# Fitting a nanobody to the helices and loops of a hydrolase

The surface this nanobody covers is largely hydrophobic: a helix lined with leucine, methionine and valine, edged by lysines and a histidine, with several loops alongside. It belongs to an alpha/beta hydrolase family protein from Actinomycetota, possibly one domain of it. Every structure and binding effect here is computed, not measured.

Target sequence: MVIHDINQNKREVILLIHPMNFSGKMMMDSMAKELGCEYLYIVPDLSGHGEAKDDPYVSTAEEAATLAHYLKEHDLCTIKLAFGASLGGGVLFELLQDQSLHFQKLFFEGTSFCEQAGLLSKMLEHVFLSKQKKARQDPKPLIDKVAKRYGIYANMLFDTLVTMDKQSIKNIVYDCGHIRLPHLSEDTKQDTIFSYGDKNLNVGHARRSIKKHYPRKN

Starting nanobody: QVQLQESGGGLVQPGGSLRLSCAASGFTDNPEGESWVRQAPGEGREWVSYISWDSDFIYYADSVKGRFTIARDNVKNTLYLLMDSLKSDDTAVYYCARVIVVETFGGLAARVDVWGQGTQVTVSS

Here is the predicted structure of the unmutated complex.
Amino acid sequence: MVIHDINQNKREVILLIHPMNFSGKMMMDSMAKELGCEYLYIVPDLSGHGEAKDDPYVSTAEEAATLAHYLKEHDLCTIKLAFGASLGGGVLFELLQDQSLHFQKLFFEGTSFCEQAGLLSKMLEHVFLSKQKKARQDPKPLIDKVAKRYGIYANMLFDTLVTMDKQSIKNIVYDCGHIRLPHLSEDTKQDTIFSYGDKNLNVGHARRSIKKHYPRKN
Amino acid sequence: QVQLQESGGGLVQPGGSLRLSCAASGFTDNPEGESWVRQAPGEGREWVSYISWDSDFIYYADSVKGRFTIARDNVKNTLYLLMDSLKSDDTAVYYCARVIVVETFGGLAARVDVWGQGTQVTVSS
Repeated sequence: MVIHDINQNKREVILLIHPMNFSGKMMMDSMAKELGCEYLYIVPDLSGHGEAKDDPYVSTAEEAATLAHYLKEHDLCTIKLAFGASLGGGVLFELLQDQSLHFQKLFFEGTSFCEQAGLLSKMLEHVFLSKQKKARQDPKPLIDKVAKRYGIYANMLFDTLVTMDKQSIKNIVYDCGHIRLPHLSEDTKQDTIFSYGDKNLNVGHARRSIKKHYPRKN
Repeated sequence: QVQLQESGGGLVQPGGSLRLSCAASGFTDNPEGESWVRQAPGEGREWVSYISWDSDFIYYADSVKGRFTIARDNVKNTLYLLMDSLKSDDTAVYYCARVIVVETFGGLAARVDVWGQGTQVTVSS
């Protein structure tokens, strides 16, 4: 993991944790422009991504432990907003188990919280490994498809997919399918937002898990 | 214009067999794979089986392993589910589903691109 801090003289902390194939730079470029320049941004490159591309990814728990250590060492224990997308949401869930960190607002996008999604994770593991193999052999069709949705980031997304080691891909897909929900305080539950895309295979299971573990007051 | 149409459902006795078919039409590109999904009354959807487009990866739910067989004919654009040793617990509406992988802001996700209309399978003595 490589951790970037932006606007080091600011006191209010925003934590941005990228999804699989993204990087901290992509999170900054997509999120910080909307949130403004008055915040200290903490923006990790997760293992296997960005400047951490040579670091093997093992688990969300290991990524969260490294990030928690950094936050505590730098006296950044109060976080105004933490954003986690997909894999980054899994890392954020593990990070929430550290009782010495205080989160005012949480935002989770496209993150699966279905504890029994392990069957779907094996299917997705095959899909991602097959996609990596095809991308290494014939890159242009995938680059063109990704560029249609992500524009200028298409080459970065492609480079991450083709350079990540096979075991890191397996571990990431496994973790995305086996996210365990941490205990949240009542105040934290009220300040948490979950966002999912249309036709996501995990949406029904994720909604049930969220209702089961994080019932709203009243 | 784009369509998935299931057929081959019906009423069958326990221990019987059925063959479901799903004809695909109107598509200009290939999916990642195709799936059979069933829904019993008052239940959530259960993923029964999946086959990748190249047929290199096949998945079965534990509840149907050894009894059900998925197959695809790319020339006919048809997905099959051969169901043997049927049980009353197999009673459901069976849907075929076209599965794609999309690149979202939240990363890579598998999606159902198109659902079929469904075909009823009833296993009753």

Numbering runs sequentially along each chain, not by an antibody scheme. Each variant is built from and compared with the incumbent, the best design so far.

## The rim and center of the site

What comes of tyrosine in place of the nanobody's Glu32, asparagine in place of Ser52 and isoleucine in place of Thr104? Glu32, in CDR1, forms a salt bridge with target Lys131, while Ser52 grazes target His126 and Thr104 brushes target Arg149 and Tyr150.

The calculation disfavors this variant, so the starting design stays. No reliable pose emerges; removing the salt bridge may contribute, but the three effects cannot be separated.

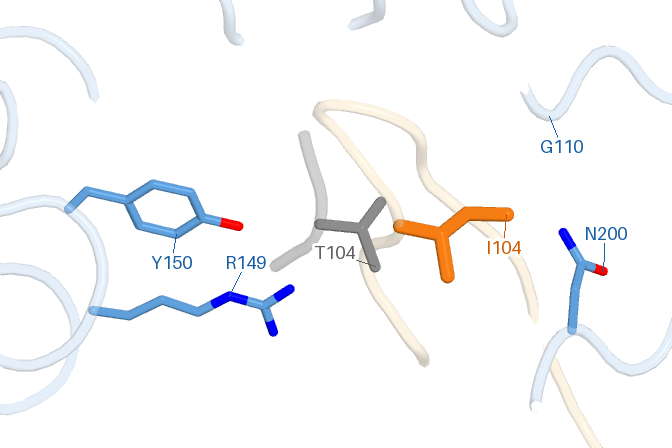
Isoleucine (orange) in place of Thr104 (gray), with target Arg149, Tyr150 and Asn200 in blue. The close-ups each come from a single predicted structure, whose polar contacts are dashed; only those that persist from model to model count as bonds in the text.

How does CDR3 take tryptophan in place of Leu108 and leucine in place of Ala110? The original residues rest against target Phe128 and Leu201, respectively.

This pair is favored and becomes the incumbent. Trp108 spans target Val127, Phe128, Lys131 and Leu161. Leu110 meets target Met123, Leu124 and Leu201, and its backbone hydrogen-bonds to that of Leu201. Binder Asp54 also gains a hydrogen bond to target His126. The larger side chains probably bury more hydrophobic surface, though neither can be credited alone.

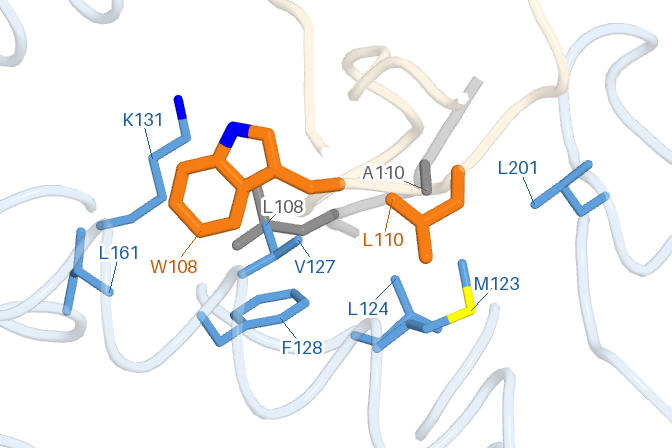
Tryptophan in place of Leu108 and leucine in place of Ala110, among target Met123, Leu124, Phe128, Leu161 and Leu201.

## Where CDR2 and CDR3 meet the helix

What about asparagine in place of Phe57 and phenylalanine in place of Tyr59, both in CDR2? Phe57 lies across target Lys122, Met123 and His126, and Tyr59 covers target Leu119.

The variant is strongly disfavored and is dropped. With no dependable pose to inspect, one can only suspect that small, polar asparagine covers the helix poorly, or that the tyrosine hydroxyl matters.

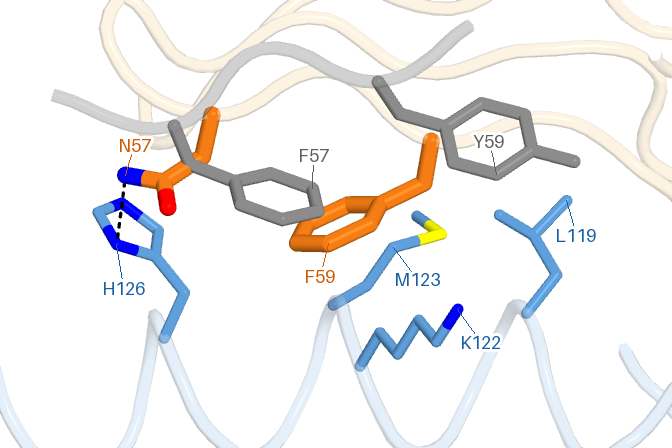
Asparagine in place of Phe57 and phenylalanine in place of Tyr59, beside target Leu119, Lys122, Met123 and His126.

What happens with aspartate in place of Glu32, glycine in place of Ser52 and tyrosine in place of Leu110? In the incumbent, Glu32 leans on target Val127, Ser52 skims His126, and Leu110 sits among Met123, Leu124 and Leu201.

Again the calculation comes down heavily against the variant, and its placement is uncertain. Tyrosine may be too bulky for the leucine's niche, although a shorter acid or a more flexible CDR2 could also be responsible.

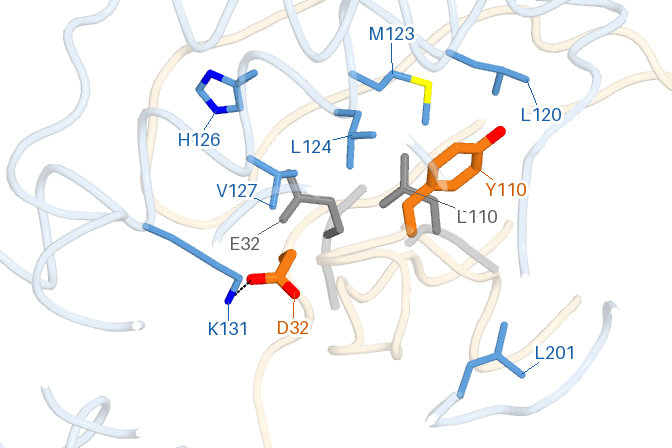
Tyrosine in place of Leu110 and aspartate in place of Glu32, with target Met123, Leu124, Val127, Lys131 and Leu201.

How does tryptophan fare in place of Tyr50, a CDR2 residue lying against target Met123?

It is disfavored. Trp50 reaches target His126 as well as Met123, and binder Tyr59 picks up target Lys122. However, binder Phe57 loses Lys122 and Met123, and Asp54 loses its hydrogen bond. The larger ring seems to gain ground at its neighbors' expense.

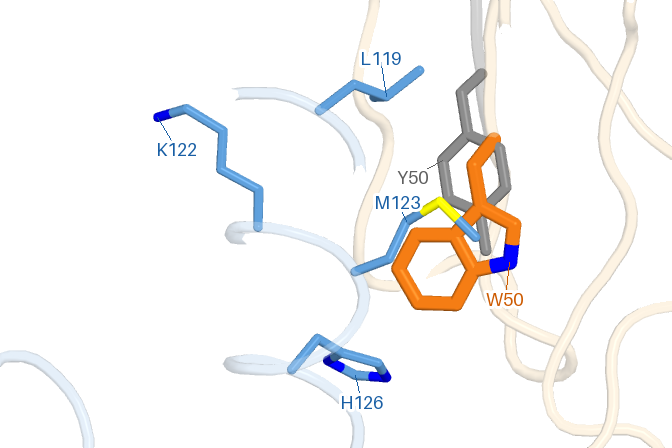
Tryptophan in place of Tyr50, near target Leu119, Lys122, Met123 and His126.

Does valine in place of Ala109 make a difference? This CDR3 alanine only just reaches target Leu124 and Asn200.

The calculation is essentially indifferent, so alanine stays. Val109 finds no lasting contact with the target, which suggests that its extra carbons have little to bury.

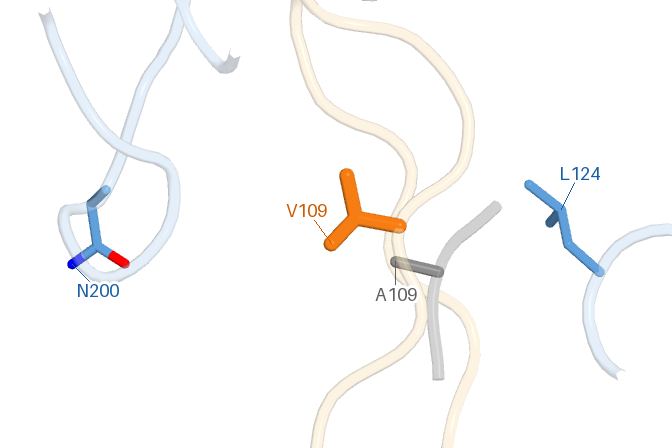
Valine in place of Ala109, with target Leu124 and Asn200.

What if tryptophan in place of Tyr50 comes with phenylalanine in place of Val99 and valine in place of Leu110? All three original residues touch target Met123, and Leu110 also engages Leu124 and Leu201.

The combination is disfavored, leaving the incumbent unchanged. Phe99 reaches only Met123, as valine does, while Val110 loses Met123 and the backbone hydrogen bond. Binder Phe57 gives up the same contacts as with Trp50 alone, so the tryptophan may explain some or all of the setback.

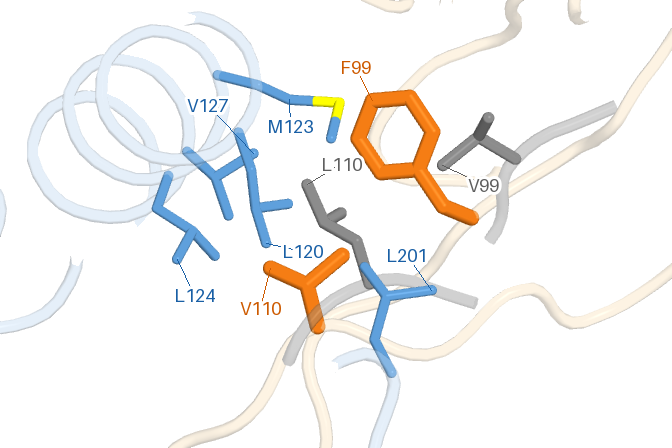
Valine in place of Leu110 and phenylalanine in place of Val99, around target Met123, Leu124 and Leu201.

## Along the helix from Leu119 to Lys131

What follows from glutamate in place of Tyr59, alanine in place of Val101 and valine in place of Thr104? Tyr59 rests on target Leu119 and Val101 on Val127, while Thr104 lightly touches Arg149 and Tyr150.

The calculation favors this variant, and all three substitutions carry forward. Glu59 keeps the Leu119 contact and forms a salt bridge with target Lys122, while Ala101 and Val104 make only glancing contacts. Binder Trp47, in the framework, settles onto target Leu120 and Met123. The new charge pair is a plausible source of the gain, though it is not tested alone.

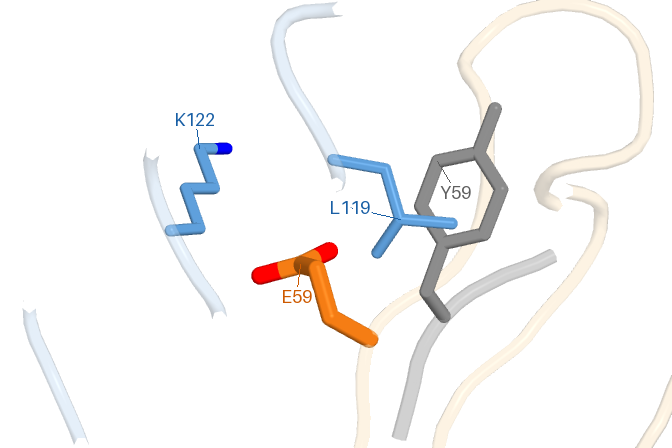
Glutamate in place of Tyr59, beside target Leu119 and Lys122.

What does arginine do in place of Phe57, which now lies against target Lys122 and His126?

The result is about even, and phenylalanine is retained. Arg57 keeps His126 but not Lys122. A long side chain with a flat end can apparently stand in for the ring.

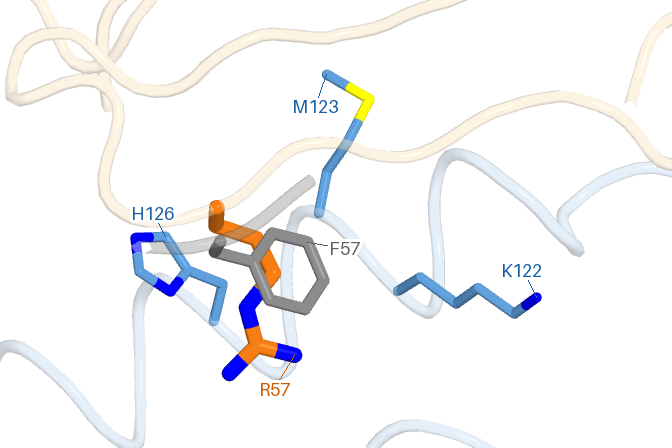
Arginine in place of Phe57, with target Lys122, Met123 and His126.

How about asparagine in place of Ser52, with tyrosine in place of Glu59? Ser52 hardly reaches target His126, whereas Glu59 touches Leu119 and pairs with Lys122.

This variant is disfavored. Asn52 hydrogen-bonds to His126 and Tyr59 touches both Leu119 and Lys122, but the salt bridge is gone. That fits a useful role for the charge pair, although the asparagine could carry its own cost.

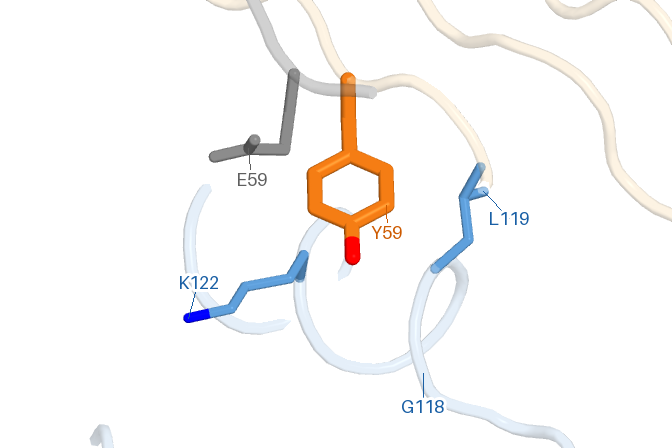
Tyrosine in place of Glu59, near target Gly118, Leu119 and Lys122.

Does methionine in place of Tyr50, still resting on target Met123, shift the balance?

Neither version is clearly favored, so tyrosine remains. Met50 touches target Leu119, Leu120 and Met123, while binder Trp47 loses Met123 and Glu59 loses Leu119. The flexible chain appears mostly to redistribute the packing.

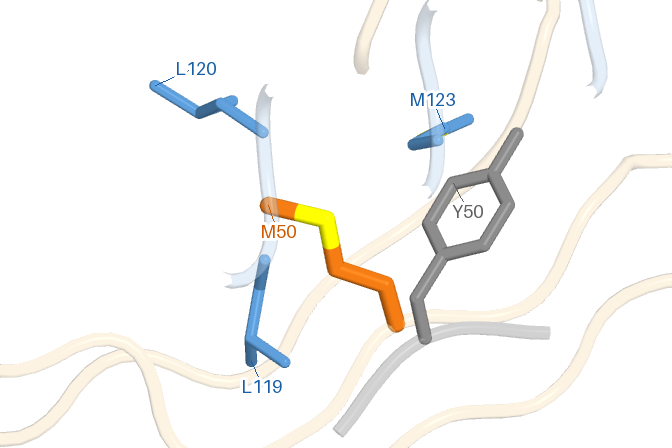
Methionine in place of Tyr50, with target Leu119, Leu120 and Met123.

What is the effect of leucine in place of Glu32, glutamate in place of Val99 and isoleucine in place of Val104? Here Glu32 pairs with target Lys131, Val99 meets Met123, and Val104 grazes Arg149 and Lys199.

The calculation disfavors the trio. Leu32 touches target Val127 but cannot form a salt bridge, Glu99 sets a charge against Met123, and Ile104 remains peripheral. Both the lost charge pair and the cost of stripping water from Glu99 are reasonable suspects.

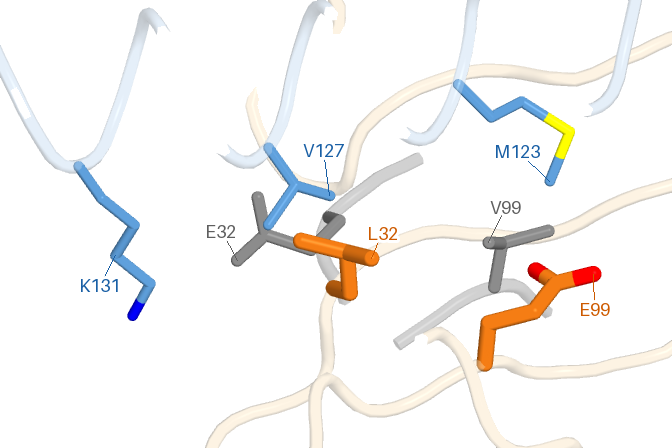
Leucine in place of Glu32 and glutamate in place of Val99, with target Met123, Val127 and Lys131.

And methionine in place of Ala101, which makes only faint contact with target Val127 and Lys131?

It is disfavored, and alanine stays. Met101 lies against target Val127, Phe128 and Lys131, but binder Trp108 loses Lys131 and binder Gly106 loses a backbone hydrogen bond to target Asn21. The long side chain may nudge the rest of CDR3 out of position.

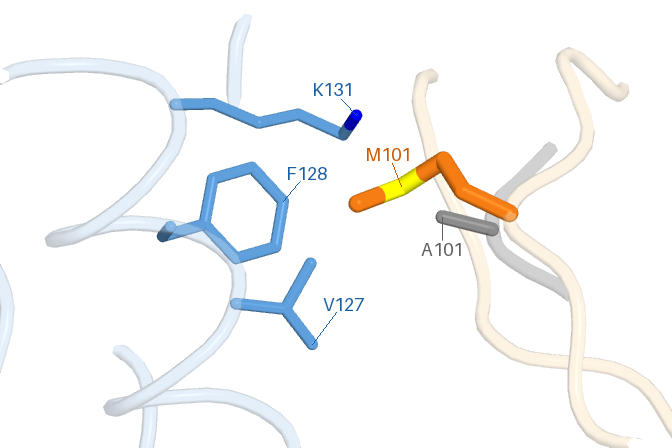
Methionine in place of Ala101, with the earlier binder overlaid on the new pose beside target Val127, Phe128 and Lys131.

## The target's loops

What happens with valine in place of Phe105, a CDR3 residue that contacts target Pro19, Ala85 and Leu201?

The substitution is favored by the calculation and is kept. Val105 holds on to Pro19 and Leu201 and trades Ala85 for target Phe22. A compact, branched side chain may fit these loops more comfortably, though the contacts alone do not settle why.

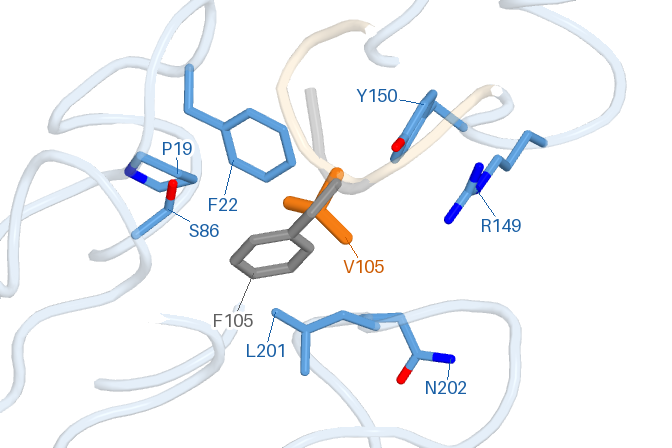
Valine in place of Phe105, among target residues including Pro19, Phe22, Ser86 and Leu201.

## The whole interface

That last variant is the best overall, and the calculation strongly favors it over the start. It carries Glu59, Ala101, Val104, Val105, Trp108 and Leu110, and its interface is predicted with moderate confidence.

Final nanobody: QVQLQESGGGLVQPGGSLRLSCAASGFTDNPEGESWVRQAPGEGREWVSYISWDSDFIEYADSVKGRFTIARDNVKNTLYLLMDSLKSDDTAVYYCARVIAVEVVGGWALRVDVWGQGTQVTVSS

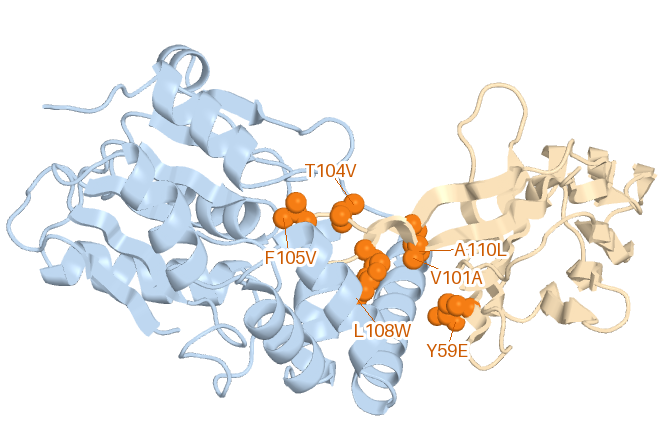
The final complex, with the target pale blue, the binder pale orange and side chains that differ from the start as orange spheres.

The predictions favor a hydrophobic CDR3 with carefully sized side chains: a broad aromatic at binder position 108 against target Phe128 and Leu161, leucine at 110 against Met123 and Leu124, and compact valine at 105 among Pro19, Phe22 and Leu201. Binder Trp47, Tyr50, Phe57 and Val99 cover the helix, with methionine tolerated at 50 and arginine at 57. Around the edge, acids at binder positions 32, 59 and 103 pair with target Lys131, Lys122 and Lys145, respectively.

The predictions argue against tryptophan at 50 and methionine at 101, whose added contacts come with losses elsewhere. Less certainly, since these substitutions come in groups, they discourage removing the acids at 32 and 59, placing a charge at 99, asparagine at 57, and tyrosine or valine at 110.